Target, a DUF4625 domain-containing protein from Bizionia: MKKLIICLFAILTVSCSLSDDTETTYIELLPIESATVPEEFVRGETYDILVRFKIPTECHAYKDIYMQTEIGSVMIAIMSTVYSGDFDCPIINTDNTVEKSFTFKPLNQDLYVLKFWLGLNADGEDDYLIFEVPVVD

Starting binder, a nanobody numbered sequentially along its chain: QVQLQESGGGLVQPGGSLRLSCAASGSIDNFDQMGWYRQPPGKQREWVATILSGGITFYADSVKGRFAISRDNAKNTVYLQMNDLKPEDTAVYYCNAAEGREGSWGQGTQVTVSS

Structure prediction before any mutation:
Amino acid sequence: MKKLIICLFAILTVSCSLSDDTETTYIELLPIESATVPEEFVRGETYDILVRFKIPTECHAYKDIYMQTEIGSVMIAIMSTVYSGDFDCPIINTDNTVEKSFTFKPLNQDLYVLKFWLGLNADGEDDYLIFEVPVVD
Amino acid sequence: QVQLQESGGGLVQPGGSLRLSCAASGSIDNFDQMGWYRQPPGKQREWVATILSGGITFYADSVKGRFAISRDNAKNTVYLQMNDLKPEDTAVYYCNAAEGREGSWGQGTQVTVSS
């Protein structure tokens, strides 16, 4: 009788402690759905550039707009925090488009190329929504 | 679930370099995003760098320009090249593979930057 109780408690405690109490987070880049970008910039003026994206599951949370300066362009994507553990993460199937913005001030260049990351295309390559925005004085 | 094993940690002087490796037990081709995280002494785990299956890399501000993440799908391995190391880079470094909504973590490798 005592041997059975010890085995059951050990199995139960190990399972409960390891699976139910652990929550971790990681970073996931989310694709942009669309953006609102002016047709031209006036040099030295500050603009709010709008980006729209979807949160794919209830375990994803918006973290930040990630921008990476490249040669001749700026790449833009969405950073999210993903909460993971021994729990369900329902897919969000409703229209839940989120809109965020970043500021941009054109200074030294006559043209800015903004590349908004769309995720992978059918060939498994990164795809972009590209805006070529001239700067006027 | 994929198993991850970090290696390449150690003791290094400020300004030095280390290359961390994260070996996966299976193919990483299907992992859209893989990353490095670190836990400094007495602090919470923080994000360091991520690499996408398409090759995009992105970094925390504190390591941008000094660290480089790369992947070798043929070897099922992700790397973190760490250059110009500083005492604040001292931490246990963890690899993560995000597959679907469940992440897999390695057990970590210690990096200590000290004079």

The site lies mostly on target strands. Binder Tyr37, Trp47 and Gln33 meet the target's Tyr26 to Leu29 stretch, binder CDR2 covers target Leu29, Tyr66, Trp117 and Asp126, and CDR3 reaches target Tyr26 and Cys89. Every structure and outcome here is predicted by computer, and none is measured. Each round mutates the parent sequence, meaning the best design so far.

Were the binder to carry p.Asn96Trp + p.Glu102Phe, how would it fare against the starting design?

Result: Likely worse. In CDR3, Trp96 rests against target Tyr26, which Asn96 only grazes, while Phe102 finds no lasting partner. Binder Ala98 loses Tyr26, and binder Gln33 loses target Leu29, so the added bulk may displace useful neighbours.

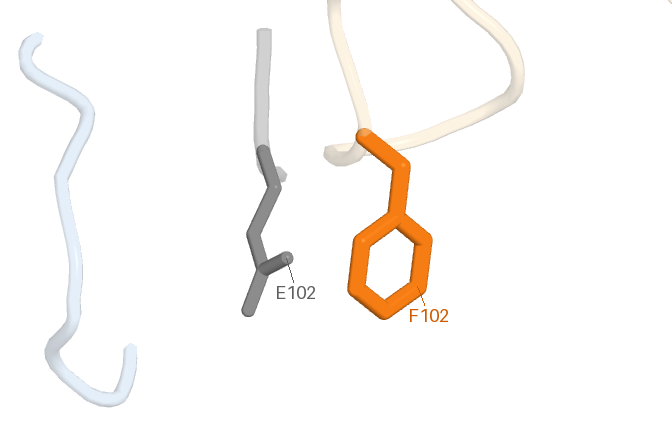
Binder p.Glu102Phe, with the old side chain gray and the new one orange; target residues, blue in the close-ups, are too distant to appear here. Here and below, any dashes link polar atoms that lie close in one sampled model; the text goes by what most predictions agree on, which may be fewer bonds.

Is the p.Thr57Gln + p.Ala98Val variant a stronger binder than the parent sequence?

Result: Yes, it is predicted to be stronger, and becomes the parent sequence. In CDR2, Gln57 makes a backbone hydrogen bond to target Gln68, which threonine only brushes. Val98 offers target Tyr26 more nonpolar surface than alanine. Binder Lys64 also gains target Tyr66, and binder Gln33 moves its hydrogen bond from the target backbone at Leu29 to Ile27. Either mutation could be responsible.

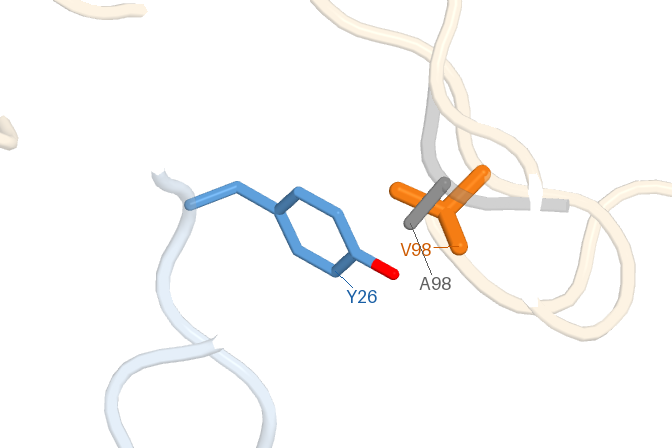
Binder p.Ala98Val beside target Tyr26.

What happens to binding with p.Ile56Arg + p.Val98Ile?

Result: Predicted binding is roughly unchanged, so the parent sequence stays. Binder Arg56 gives up isoleucine's contact with target Trp117 for a salt bridge to target Glu70 and contact with Met75. Binder Ile98 meets target Tyr26 as valine does. Gains and losses may cancel.

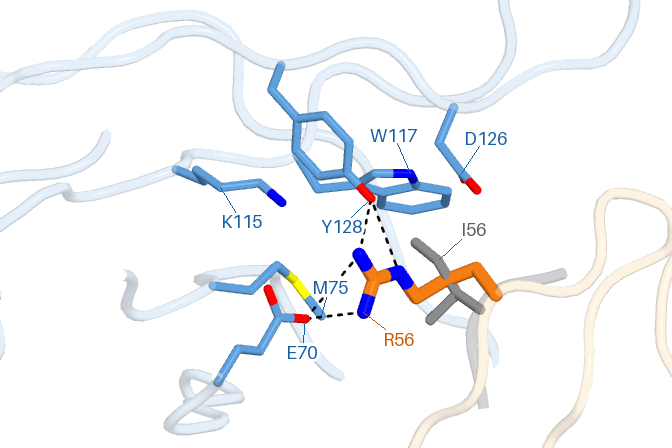
Binder p.Ile56Arg among target Glu70, Met75, Trp117 and Asp126.

What is the call on p.Gly55Glu + p.Arg101Ile: keep, cut or indifferent?

Result: Cut; predicted binding worsens sharply. Binder Glu55 makes a backbone hydrogen bond to target Asp126 but brings like charges together. Binder Ile101 still touches target Cys89 and gains a backbone bond to Tyr26, yet loses arginine's bond to the Cys89 backbone. Repulsion or that lost bond may outweigh the new contacts.

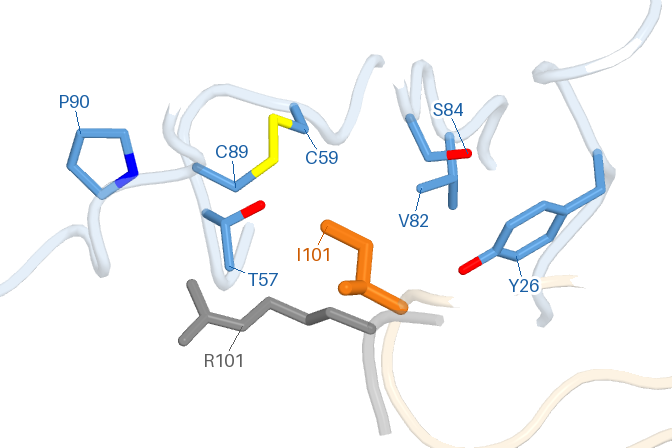
Binder p.Arg101Ile near target Tyr26, Ser84 and Cys89.

How does p.Ser53Ile + p.Gly55Asn compare with the parent sequence in affinity?

Result: It is expected to fall short. Binder Ile53 gains nonpolar contact with target Leu120, while Asn55, like glycine, only skims target Asp126. The contacts do not explain the decline; perhaps this part of CDR2 needs glycine's backbone freedom.

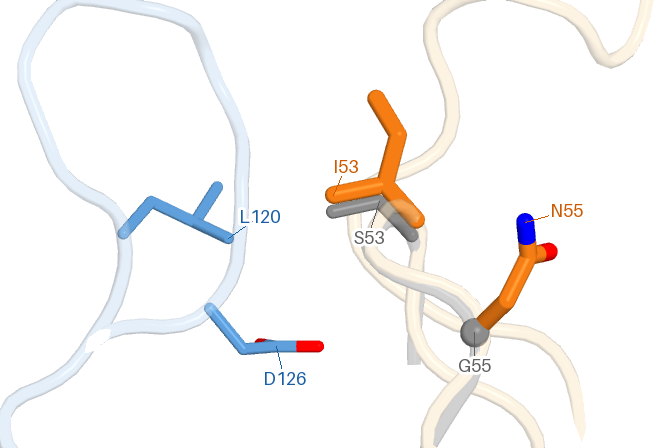
Binder p.Ser53Ile + p.Gly55Asn with target Leu120 and Asp126.

Does p.Phe58Leu + p.Arg101Gly outperform the parent sequence?

Result: No, it is predicted to underperform. Binder Leu58 keeps target Leu29 and Tyr66 but no longer reaches Ile27. Binder Gly101 trades arginine's bond to target Cys89 for a backbone bond to Tyr26. Both rounds that remove Arg101 fare badly, although neither isolates it.

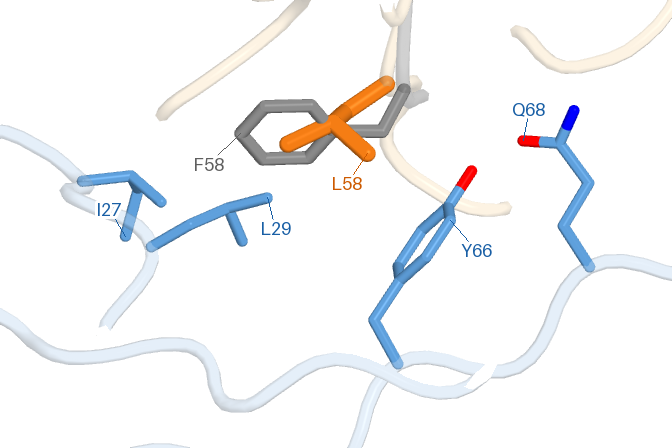
Binder p.Phe58Leu facing target Ile27, Leu29 and Tyr66.

How would a binder carrying p.Phe58Tyr + p.Tyr59Phe fare?

Result: Likely on par with the parent sequence, which is retained. Binder Tyr58 adds a hydrogen bond to the target's Leu29 backbone and swaps contact with Ile27 for Met79. Binder Phe59 loses the backbone bond to target Tyr66, so the exchange may be an even one.

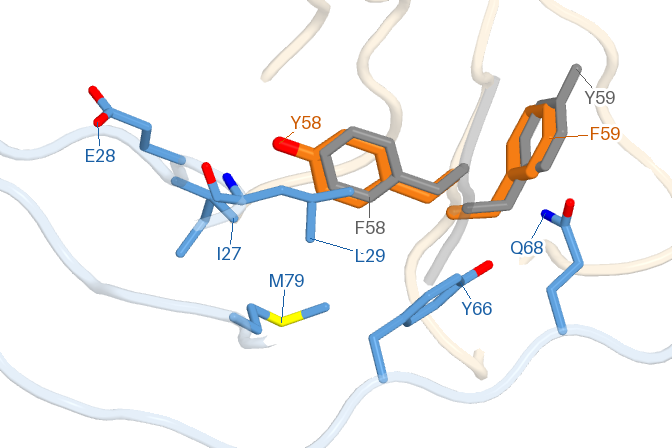
Binder p.Phe58Tyr + p.Tyr59Phe near target Leu29, Tyr66 and Met79.

Is p.Leu52Val + p.Gly55Asp a stronger binder than the parent sequence?

Result: No, it is modelled as much weaker. The shorter binder Val52 keeps target Trp117 but loses Leu29, and binder Gln33 shifts its bond back to Leu29. Binder Asp55 sits near target Asp126 without a useful contact. Both acids tried at position 55 accompany large declines, which suggests charge repulsion.

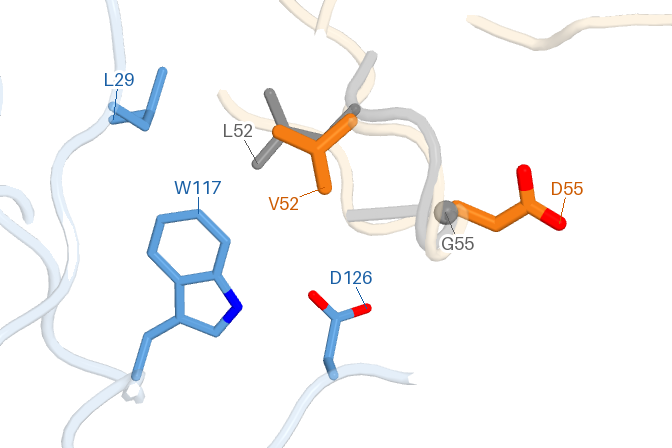
Binder p.Leu52Val + p.Gly55Asp with target Leu29, Trp117 and Asp126.

What does p.Asp32Arg + p.Gly54Ser do to binding?

Result: Predicted binding improves, and both mutations enter the parent sequence. In CDR1, Asp32 has no regular partner, whereas Arg32 forms a salt bridge with target Glu28 and a hydrogen bond to Tyr26. Binder Ser54 hydrogen-bonds to target Asp126, which glycine merely approaches. Both changes plausibly suit this acidic surface, even though binder Leu52 loses target Leu29.

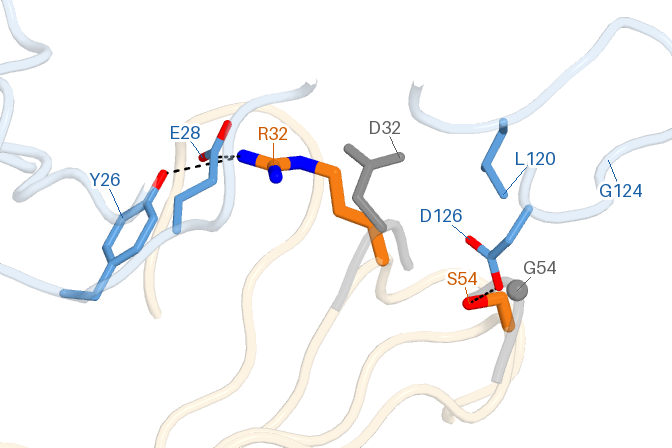
Binder p.Asp32Arg + p.Gly54Ser with target Tyr26, Glu28 and Asp126.

Keep, cut or indifferent on p.Ser54Gly + p.Asn96Glu?

Result: Cut; computed binding worsens. Restoring binder Gly54 removes the bond to target Asp126, and binder Glu96 hardly engages target Tyr26. Binder Leu52 regains target Leu29, among other small recoveries, but these apparently do not compensate.

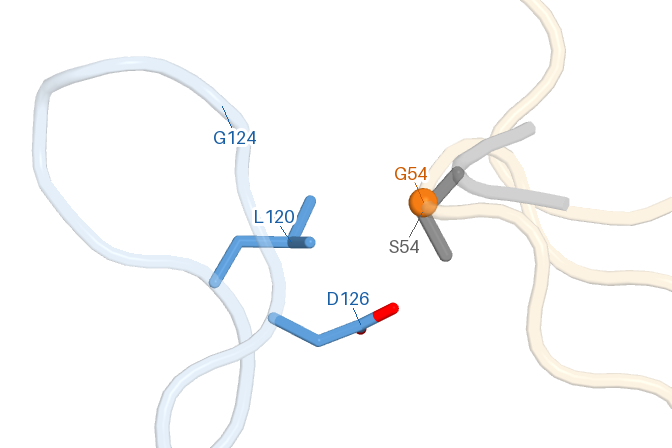
Binder p.Ser54Gly near target Leu120, Gly124 and Asp126.

How does the affinity of p.Arg32Lys + p.Val98Asp compare with that of the parent sequence?

Result: It is predicted to fall short. Binder Lys32 keeps the positive charge but loses both target Glu28 and Tyr26, suggesting that arginine's reach and geometry matter. Binder Asp98 puts a charge against the Tyr26 ring, and binder Lys64 lets go of target Tyr66 and Met67. Any of these could contribute.

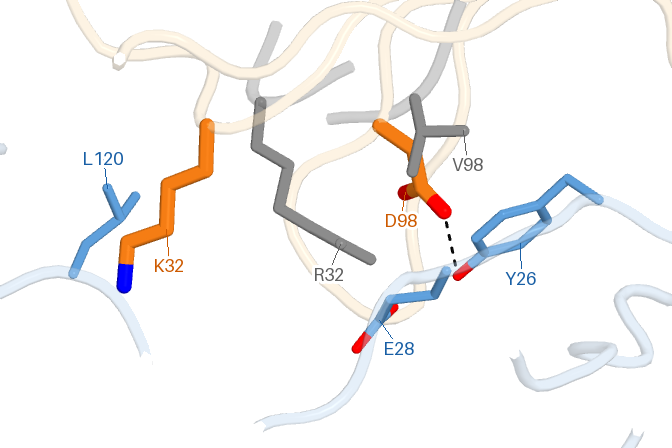
Binder p.Arg32Lys + p.Val98Asp with target Tyr26, Glu28 and Leu120.

Is it correct to say that p.Gln33Met + p.Gly100Val outperforms the parent sequence?

Result: No, it underperforms by a wide margin in the prediction. Binder Met33 lies against target Tyr26 and Glu28 but cannot replace glutamine's hydrogen bond to the Ile27 backbone. Binder Val100 loses glycine's light touch on Tyr26, and binder Arg32 loses its bond there. Nonpolar contact seems a poor substitute along this strand.

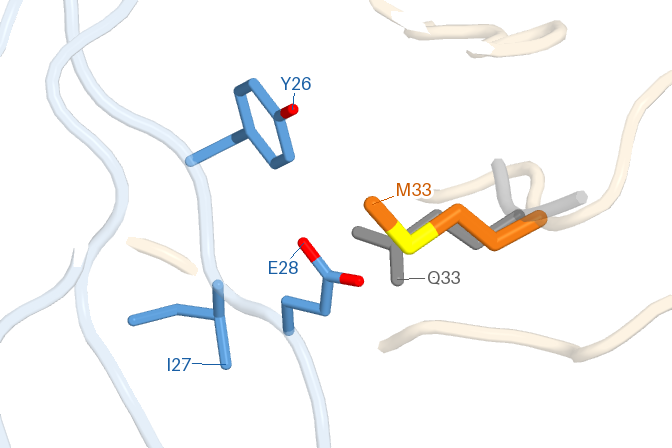
Binder p.Gln33Met beside target Tyr26, Ile27 and Glu28.

Were the binder to carry p.Ser54Asn + p.Phe58Tyr, how would it fare?

Result: Likely far worse than the parent sequence. Binder Asn54 loses serine's bond to target Asp126, while binder Tyr58 keeps target Leu29 and Tyr66 and adds Met75. Since Tyr58 is tolerated in an earlier pairing, Asn54 is the likelier cause.

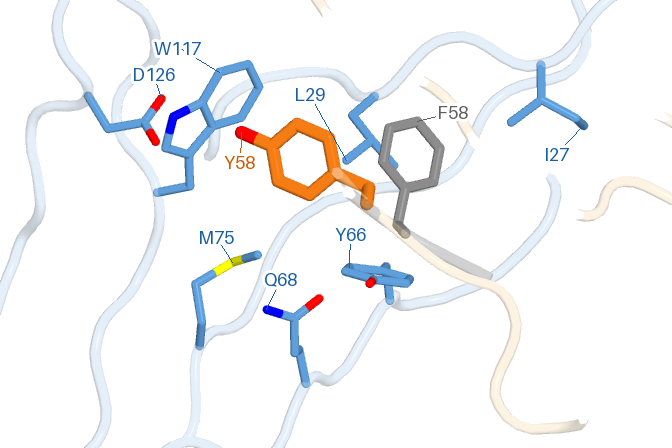
Binder p.Phe58Tyr among target Leu29, Tyr66 and Met75.

Is the p.Ile56Met + p.Gly103Pro variant stronger than the parent sequence?

Result: Yes, its predicted binding is stronger, and it becomes the parent sequence. Binder Met56 keeps isoleucine's contacts with target Trp117 and Asp126. In CDR3, Pro103 nestles against target Tyr26 and Ser84, where glycine has no consistent contact. Proline may also stiffen the loop, but the mutations cannot be credited separately.

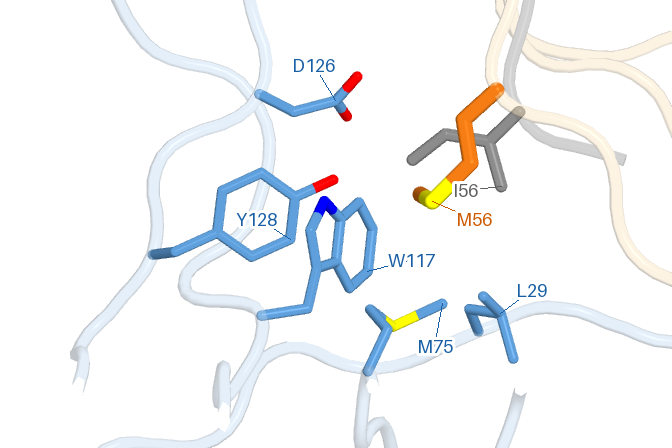
Binder p.Ile56Met near target Met75, Trp117 and Asp126.

What happens if p.Phe58Tyr + p.Tyr59Phe is applied to this parent sequence?

Result: Little changes in predicted binding, and the pair is left out. Binder Tyr58 covers target Leu29 and Tyr66 as phenylalanine does, and this time binder Phe59 keeps the backbone bond to Tyr66. Neither hydroxyl appears important.

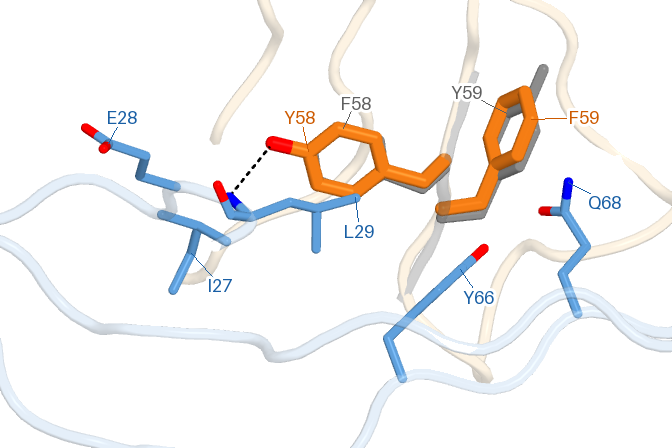
Binder p.Phe58Tyr + p.Tyr59Phe by target Leu29, Tyr66 and Gln68.

What is the call on p.Ser54Gly + p.Gly100Leu?

Result: Cut; modelled binding worsens. Binder Gly54 again forfeits the bond to target Asp126, and binder Leu100, like valine earlier, loses the faint contact with target Tyr26. Every round that replaces Ser54 declines, though always alongside another mutation.

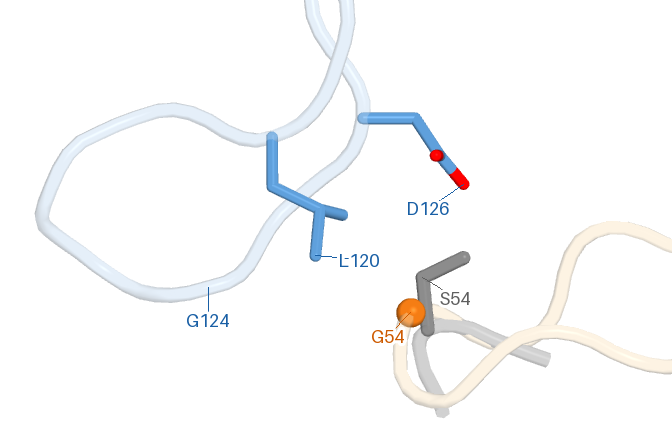
Binder p.Ser54Gly with target Leu120, Gly124 and Asp126.

How does p.Tyr59Phe + p.Asn96Gln compare in affinity?

Result: It is expected to match the parent sequence closely and is not adopted. Binder Phe59 preserves the bond to target Tyr66, which uses the binder's backbone and needs no hydroxyl. Binder Gln96 stays as marginal to target Tyr26 as asparagine.

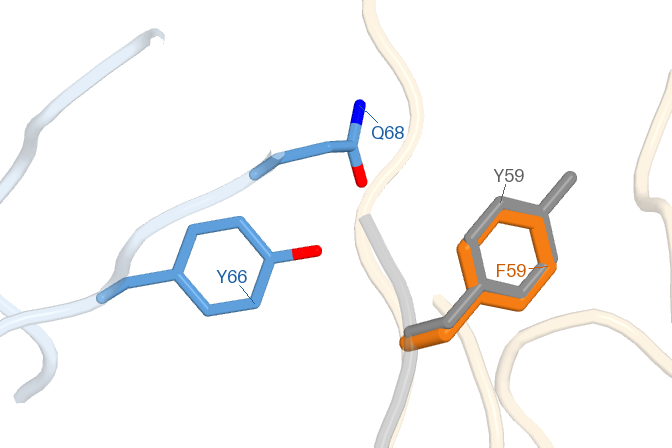
Binder p.Tyr59Phe beside target Tyr66 and Gln68.

Does p.Phe58Ser + p.Tyr59Phe outperform the parent sequence?

Result: No, predicted performance is on par, so the parent sequence stands. Binder Ser58 loses target Leu29 but still touches Tyr66, and binder Phe59 keeps its backbone bond. A ring at position 58 thus appears dispensable here, which points toward Arg101Gly as the cause of the earlier decline with Leu58.

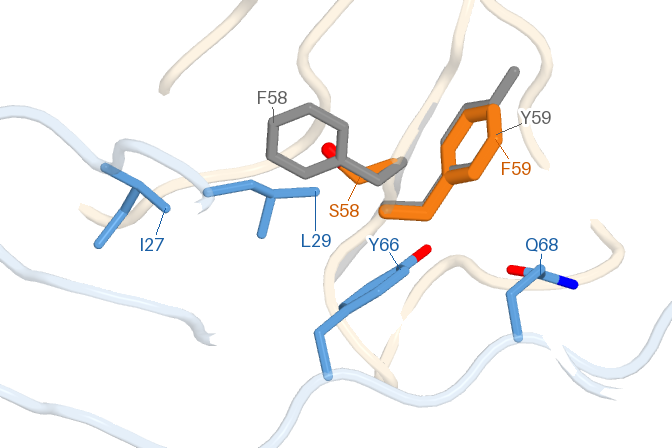
Binder p.Phe58Ser + p.Tyr59Phe near target Ile27, Leu29 and Tyr66.

The best design carries p.Asp32Arg + p.Gly54Ser + p.Ile56Met + p.Thr57Gln + p.Ala98Val + p.Gly103Pro. It is predicted to bind far better than the starting design, with a confidently modelled interface.

Final sequence: QVQLQESGGGLVQPGGSLRLSCAASGSIDNFRQMGWYRQPPGKQREWVATILSSGMQFYADSVKGRFAISRDNAKNTVYLQMNDLKPEDTAVYYCNAVEGREPSWGQGTQVTVSS

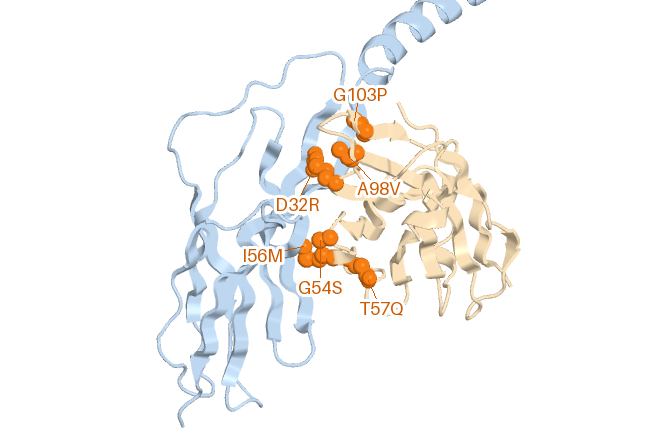
The final complex, with the target pale blue, the binder pale orange and the side chains that differ from the start as orange spheres.

What does this target want from a binder? Along its Tyr26 to Glu28 stretch, the predictions favor nonpolar contact backed by well-placed polar bonds. Binder Tyr37, Val98 and Pro103 surround target Tyr26, binder Gln33 and Tyr37 bond to the Ile27 backbone, and binder Arg32 pairs with Glu28. Binder Trp47, never varied, covers target Ile27 and Met79.

In CDR2, the predictions favor a small hydrogen-bond donor, Ser54, facing target Asp126, with Leu52 and Met56 against target Trp117. Binder positions 58 and 59 and Lys64 hold the region around target Tyr66, where 58 accepts phenylalanine, tyrosine or serine and 59 accepts either ring tried.

Because every mutation is tested in a pair, the cautions are inferences. The predictions favor keeping binder Gly55, Gly100 and Arg101, and avoiding acids at 55 or 98, lysine at 32, methionine at 33, and the pairing of bulky aromatics at 96 and 102.